Researcher: The target is a DUF4388 domain-containing protein from Calidithermus, possibly just one domain of it. Its site includes a basic patch (K42, R43, R47), a loop from K85 to W94, and helical residues such as R63, F139 and K142. The binder is a nanobody, and each chain is numbered sequentially.

Target: MVISGNLKESPFQTLIGHFQDRTGVLELWNMPGLKDCKLWVKRGHLRCIEIGKEYIADPLKARDILLGIIAAREGAFELTYKEFKTPCDPALHWPLERVVTSLSLIEEDITLRTIEMPPPNVTYLISGDEGLLDLNNSFFWKRARPMLQHGATAEQIAKALGISLKLSCYYLARLEWLGAVKPAADVIEIEF

Starting nanobody: QVQLVESGGGLVQAGGSLRLSCAASGIIFSENTMAWYRQDPGKQRALVARIFSDDDIDYDDSVKGRFTISRDNAKNTVHLQMNSLKPEDTAVYYCNAVTEPSGEEYWGQGTQVTVSS

Computed backbone of the complex, before any changes:
Amino acid sequence: MVISGNLKESPFQTLIGHFQDRTGVLELWNMPGLKDCKLWVKRGHLRCIEIGKEYIADPLKARDILLGIIAAREGAFELTYKEFKTPCDPALHWPLERVVTSLSLIEEDITLRTIEMPPPNVTYLISGDEGLLDLNNSFFWKRARPMLQHGATAEQIAKALGISLKLSCYYLARLEWLGAVKPAADVIEIEF
Amino acid sequence: QVQLVESGGGLVQAGGSLRLSCAASGIIFSENTMAWYRQDPGKQRALVARIFSDDDIDYDDSVKGRFTISRDNAKNTVHLQMNSLKPEDTAVYYCNAVTEPSGEEYWGQGTQVTVSS
Repeated sequence: MVISGNLKESPFQTLIGHFQDRTGVLELWNMPGLKDCKLWVKRGHLRCIEIGKEYIADPLKARDILLGIIAAREGAFELTYKEFKTPCDPALHWPLERVVTSLSLIEEDITLRTIEMPPPNVTYLISGDEGLLDLNNSFFWKRARPMLQHGATAEQIAKALGISLKLSCYYLARLEWLGAVKPAADVIEIEF
Repeated sequence: QVQLVESGGGLVQAGGSLRLSCAASGIIFSENTMAWYRQDPGKQRALVARIFSDDDIDYDDSVKGRFTISRDNAKNTVHLQMNSLKPEDTAVYYCNAVTEPSGEEYWGQGTQVTVSS
């Protein structure tokens, strides 16, 4: 069975509700500023993200791609319900509806400015108790922590991790809110 | 600290059977993806079998019907039952875990399987 449409009339969050516990492939194209992609879903779990015949294995890049799709107002889609052998290795195993719901809250936070986003070019340093980080931030923290020990901007972290500036700024803002990082000027002044 | 420890490898005649086991420690996984990979000399590791947290299973086509992956979440172990072994099944077999939702990947040290003609 094939379902076709556009994201203007069927937003991505509504569209992924068709998967629930089903198996199929969601193809997306003509999204402004985004590459065409396929989402391979098995029993409601995202297994693979395919862009240009390459598979995205990195959890942060995968979240960044989904966040972009959630924010898209235009684009075409085709949903095909079919069985498949998982074509990617390594594979994801994400409950797609739950993940998209969580990412939609992030997009809402950014859009409504409910979290103060750091300037992309301000240097941040580790300034707090590293044991307070919640599980949802752990992968960004693990990768960004070595950079933040020596000072890093959201822009430098985005480039190093291969994620959007938007997502890098958001996660850095979360770390600041949790007290794990501060602008370098604030840390140096406190220590003096 | 996460550790994966394989056991059950060895030498077996063609047509025989082996059961590989992998014990995990340092993390509690009831909803992780566990896998077995093989590595031939001079080649990259290739997926043999994978079991997802919902018990969905992927097999490489060359082992389907002969190998069975299973998991015991209470003991935090995964197994590979290898039946009807062939000389081309000779390789180092690695246990693999991928955490959810973080996606961190862990590897065992490997266990040698040798199938003689």

Modeller: Nothing here is measured: the structures and all effects on binding come from a model.

Researcher: The starting nanobody is the current lead. What about changing its D54->G in CDR2 and E104->Q in CDR3?

Modeller: This mutant is predicted to weaken binding greatly. D54 forms salt bridges with target R43 and R47, and E104 with target K142. With both charges removed, no reliable pose emerges, though their effects cannot be separated.

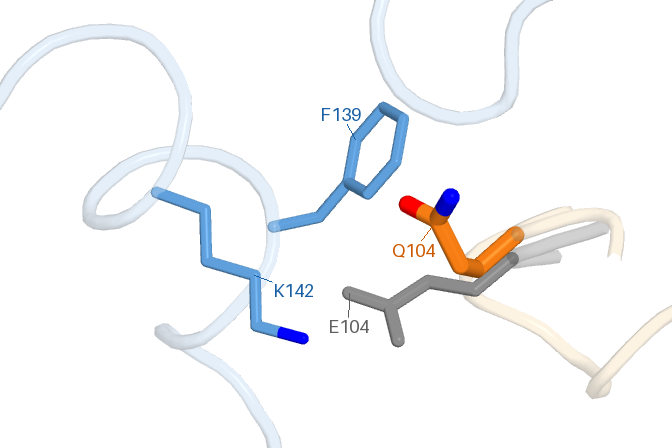
E104->Q beside target F139 and K142, with the old side chain gray, the new one orange and target residues blue. Dashes in these pictures mark polar contacts in a single prediction; the discussion ignores those that don't recur across predictions.

Researcher: And F52->T in CDR2 with E100->Y in CDR3?

Modeller: It underperforms badly in silico. F52 lies against target R47, A91 and H93, and E100 against H93. The mutant's placement is uncertain. Threonine may be too small to replace the ring, but tyrosine could also be responsible.

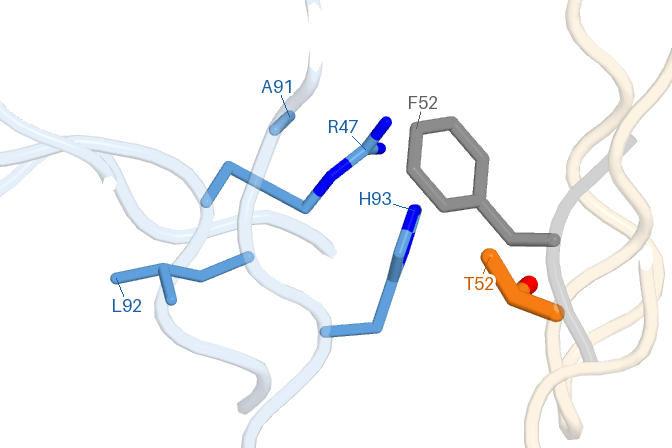
F52->T near target R47, A91 and H93.

Researcher: What does R50->L in CDR2 do alone?

Modeller: It is predicted to weaken binding sharply. Leucine cannot reproduce arginine's salt bridge to target D89, and no dependable pose remains. That loop probably needs a long, polar partner.

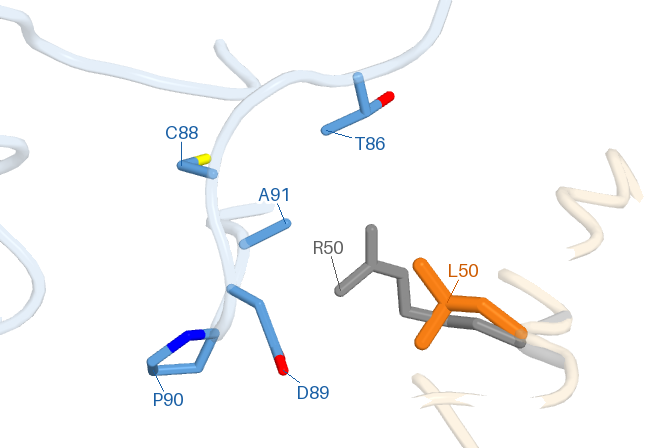
R50->L by target T86, C88 and D89.

Researcher: How about D56->Q in CDR2, with E100->Y and S102->K in CDR3?

Modeller: The mutant heavily underperforms in silico. D56 pairs with target K42, R43 and R47, E100 meets H93, and S102 grazes P59 and F139. The mutant has no trustworthy pose, perhaps because it sheds negative charge and adds positive charge at a basic site.

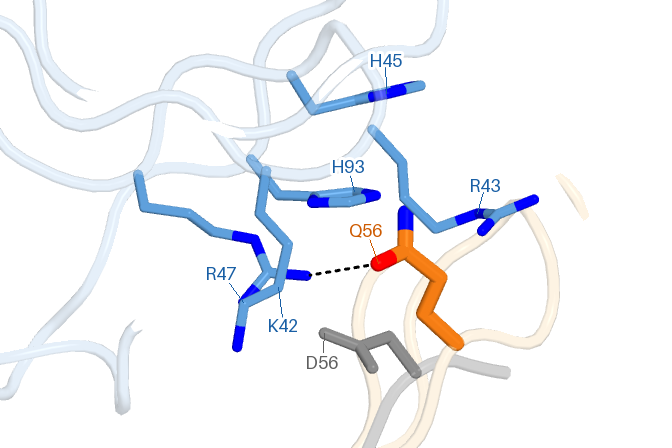
D56->Q near target K42, R43 and R47.

Researcher: What of T33->L in CDR1 with P101->W in CDR3?

Modeller: This pair is predicted to strengthen binding and becomes the current lead. W101 keeps proline's backbone hydrogen bond to target R63 and adds contact with target P95, R98 and V99. Position 33 merely shifts from brushing target H93 to brushing A91. Binder R50 trades its salt bridge for hydrogen bonding to the target loop's backbone. Burying the large ring plausibly helps, though neither change is isolated.

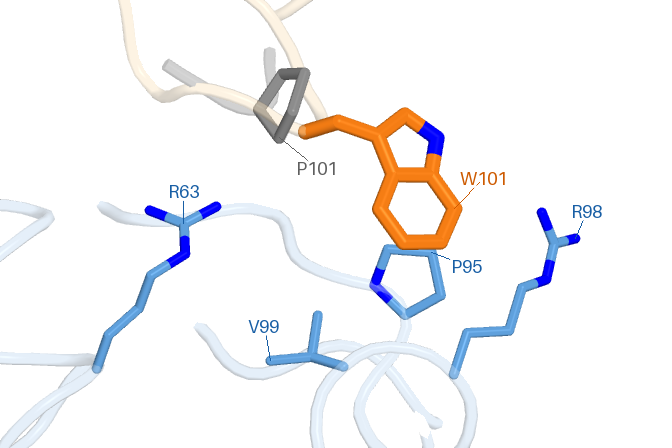
P101->W with target R63, P95, R98 and V99.

Researcher: And D54->W in CDR2 with S102->W in CDR3?

Modeller: Together they are predicted to weaken binding severely. In the current lead, D54 pairs with target R43 and R47, and S102 touches target F139. The mutant finds no clear pose, possibly through lost charge, crowding or both.

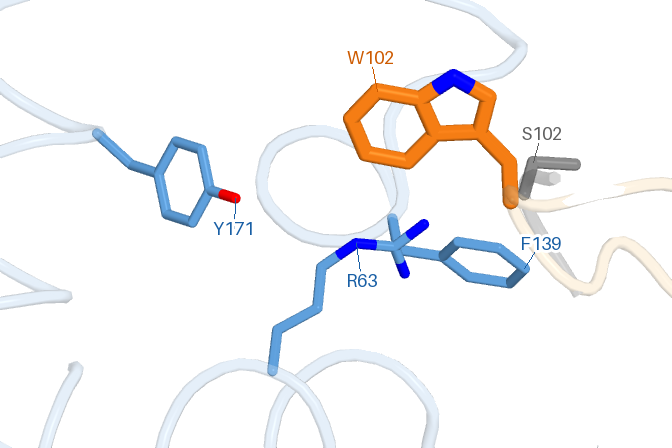
S102->W near target R63, F139 and Y171.

Researcher: What happens with R50->M in CDR2 and W101->V in CDR3?

Modeller: The mutant falls far behind in silico, with no settled pose. Methionine cannot make R50's hydrogen bonds to the backbone of target T86 and C88. Valine offers less surface than tryptophan to target P95, R98 and V99. Either could matter.

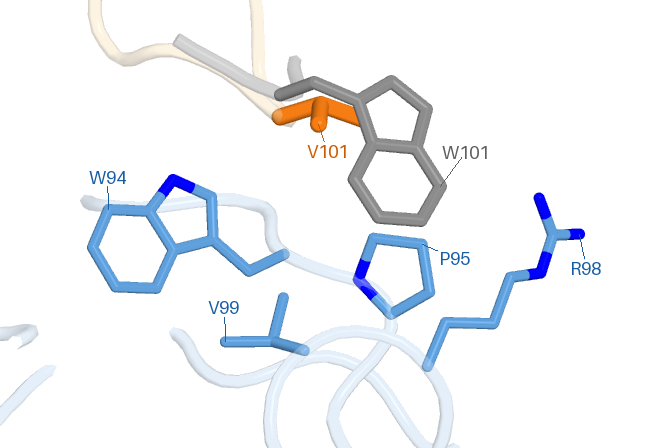
W101->V by target W94, P95, R98 and V99.

Researcher: And F52->Y alone, in CDR2?

Modeller: It outperforms the current lead in silico and replaces it. The ring still rests on target R47, A91 and H93, but leaves T86. Binder R50 swaps its backbone bonds for the salt bridge to target D89, while binder D54 loses target R47 and hydrogen-bonds to H93. The added hydroxyl has no evident partner, so the benefit may be indirect.

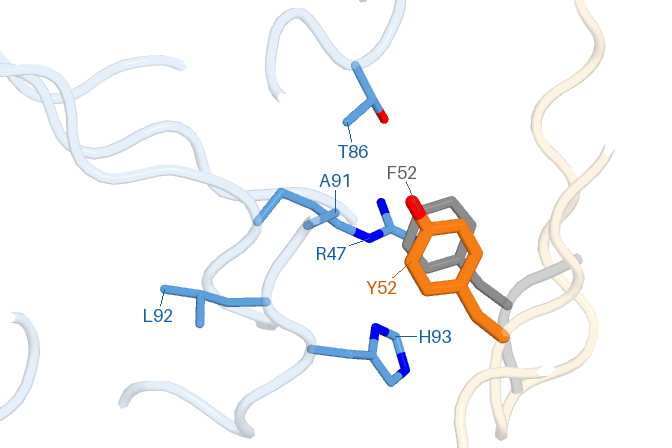
F52->Y among target R47, T86, A91 and H93.

Researcher: How does F29->Y in CDR1 fare with S102->T and G103->Q in CDR3?

Modeller: The trio is predicted to strengthen binding, making it the current lead. T102 sits against target F139, which serine only grazes. Where glycine skims target P59, Q103 contacts P59 and L92 and hydrogen-bonds to the backbone of target A91. Position 29 has no lasting contact either way. The fuller CDR3 fit may outweigh binder D56 losing target K42.

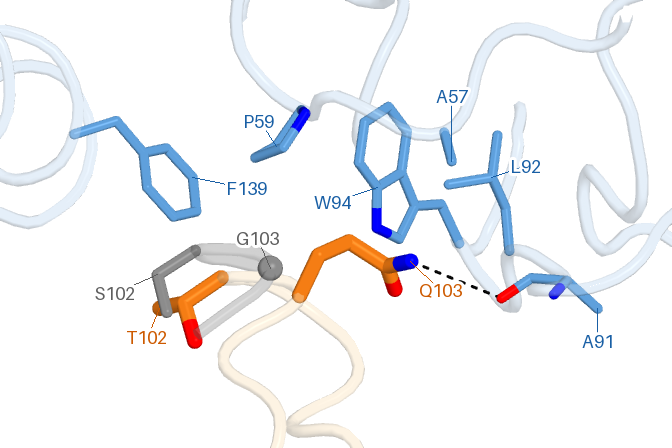
G103->Q and S102->T near target P59, A91, L92 and F139.

Researcher: What about R50->T in CDR2?

Modeller: Predicted binding weakens greatly. The salt bridge to target D89 disappears, threonine makes no lasting contact, and binder Y52 loses target A91. Polarity without arginine's reach and charge seems insufficient.

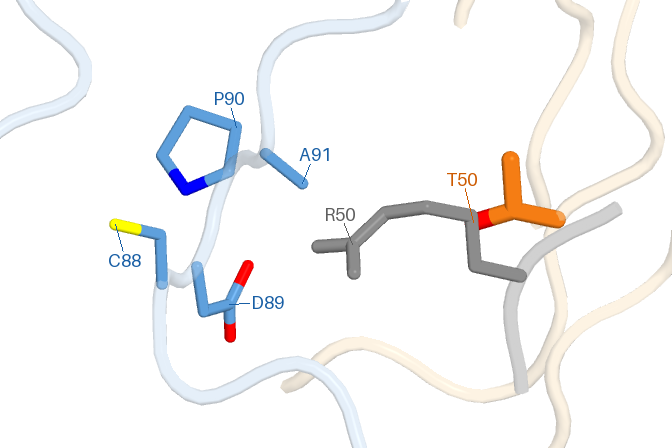
R50->T near target C88, D89 and A91.

Researcher: And D56->G in CDR2 with T102->P in CDR3?

Modeller: That mutant underperforms by a wide margin in silico. Glycine gives up the salt bridge to target R47, and proline leaves target F139, only brushing R63. The nanobody shifts, and its R50 and framework Y37 both lose target D89, so the damage extends beyond the changed positions.

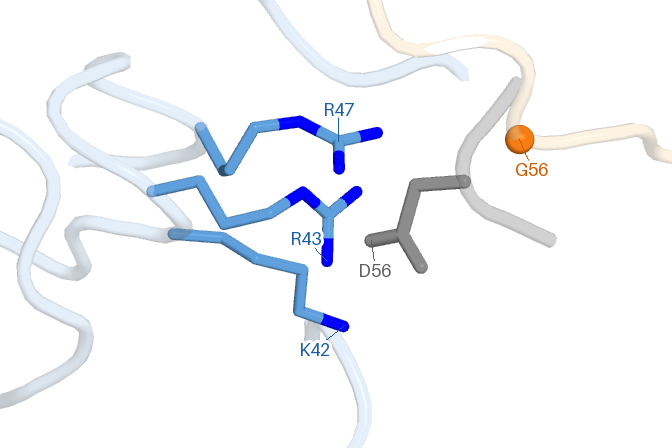
D56->G beside target K42, R43 and R47.

Researcher: What of R50->M and D55->S in CDR2, with T102->L in CDR3?

Modeller: They are predicted to weaken binding substantially, and the pose becomes uncertain. R50 pairs with target D89, T102 meets target F139, and D55 has no stable partner. Losing arginine is a likely cause, given the earlier single changes, so this says little about leucine at 102.

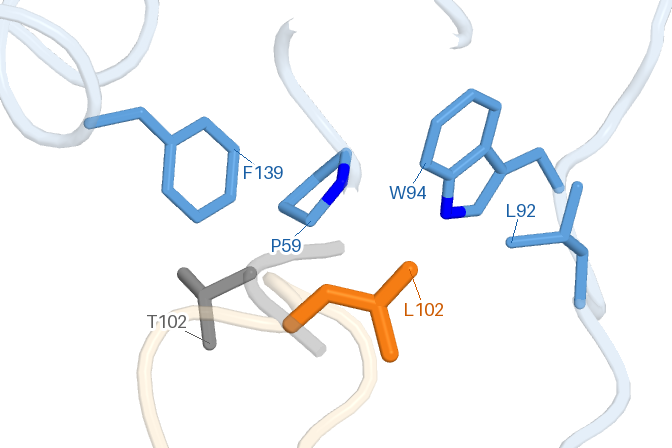
T102->L near target P59, L92, W94 and F139.

Researcher: And R50->M, Y52->K and D54->E, all in CDR2?

Modeller: In silico, this mutant underperforms drastically, with no credible pose. It removes the partner of target D89, replaces the ring against target R47 with a like charge, and lengthens the acid serving target R43 and H93. Each could contribute.

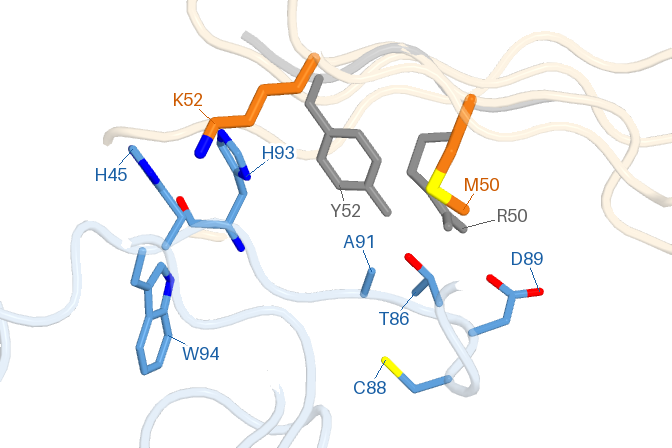
Y52->K and R50->M near target D89, A91 and H93.

Researcher: How about T99->I and E105->N in CDR3?

Modeller: This mutant outperforms in silico and becomes the current lead. Neither position holds contact with the target, before or after, so direct contacts don't explain it. Binder W101 gains a backbone hydrogen bond to target W94 and contact with R98, and binder T102 reaches target L135. CDR3 may settle into a better shape.

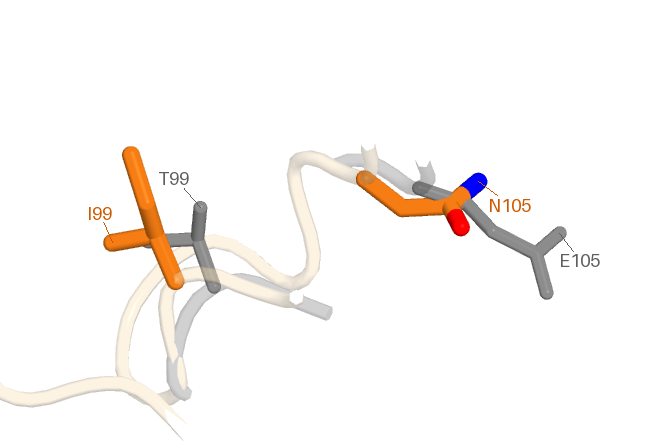
T99->I and E105->N, with no target residue close enough to draw.

Researcher: And S53->T with D56->Q in CDR2?

Modeller: The pair is predicted to weaken binding markedly. Position 53 grazes target H93 either way. Q56 still touches target R43 and hydrogen-bonds to R47, but aspartate's salt bridges to them vanish. Binder W101 also loses target W94, and binder Q103 its bond to target A91. Charge at 56 probably matters, though it is never changed alone.

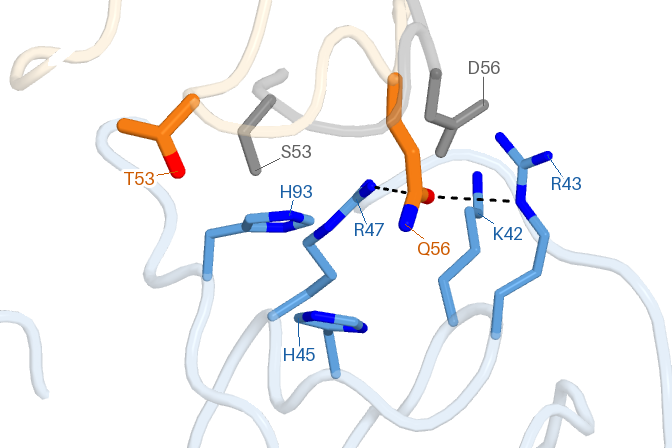
D56->Q and S53->T near target R43, R47 and H93.

Researcher: Which design is best overall?

Modeller: The current lead, carrying F29->Y, T33->L, F52->Y, T99->I, P101->W, S102->T, G103->Q and E105->N. It far outperforms the start in silico, with a confidently predicted interface.

Final nanobody: QVQLVESGGGLVQAGGSLRLSCAASGIIYSENLMAWYRQDPGKQRALVARIYSDDDIDYDDSVKGRFTISRDNAKNTVHLQMNSLKPEDTAVYYCNAVIEWTQENYWGQGTQVTVSS

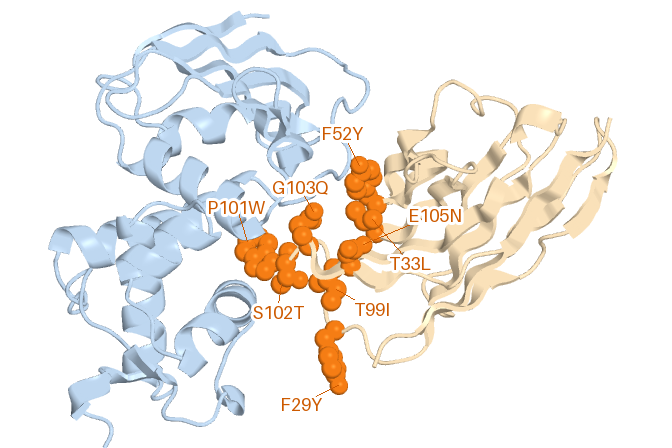
The final complex, with the target pale blue, the binder pale orange and side chains that differ from the start as orange spheres.

Researcher: So what does this target want from a binder?

Modeller: The predictions favor arginine at binder position 50, joining Y37 at target D89, and tyrosine at 52 against target R47, A91 and H93. Single changes support those choices at 50 and 52. They also favor aspartates at binder 54 and 56 facing target R43 and R47, with further salt bridges from binder D58, D61 and E104 to target R47, K85 and K142, respectively.

In CDR3, the favored combination is a large aromatic at 101 against target W94, R98 and V99, compact threonine at 102 against target L135 and F139, and glutamine at 103 reaching the backbone of target A91. The predictions argue against replacing R50 and, on evidence from combined changes, against neutralizing the acids facing basic residues or removing the rings at 52 and 101.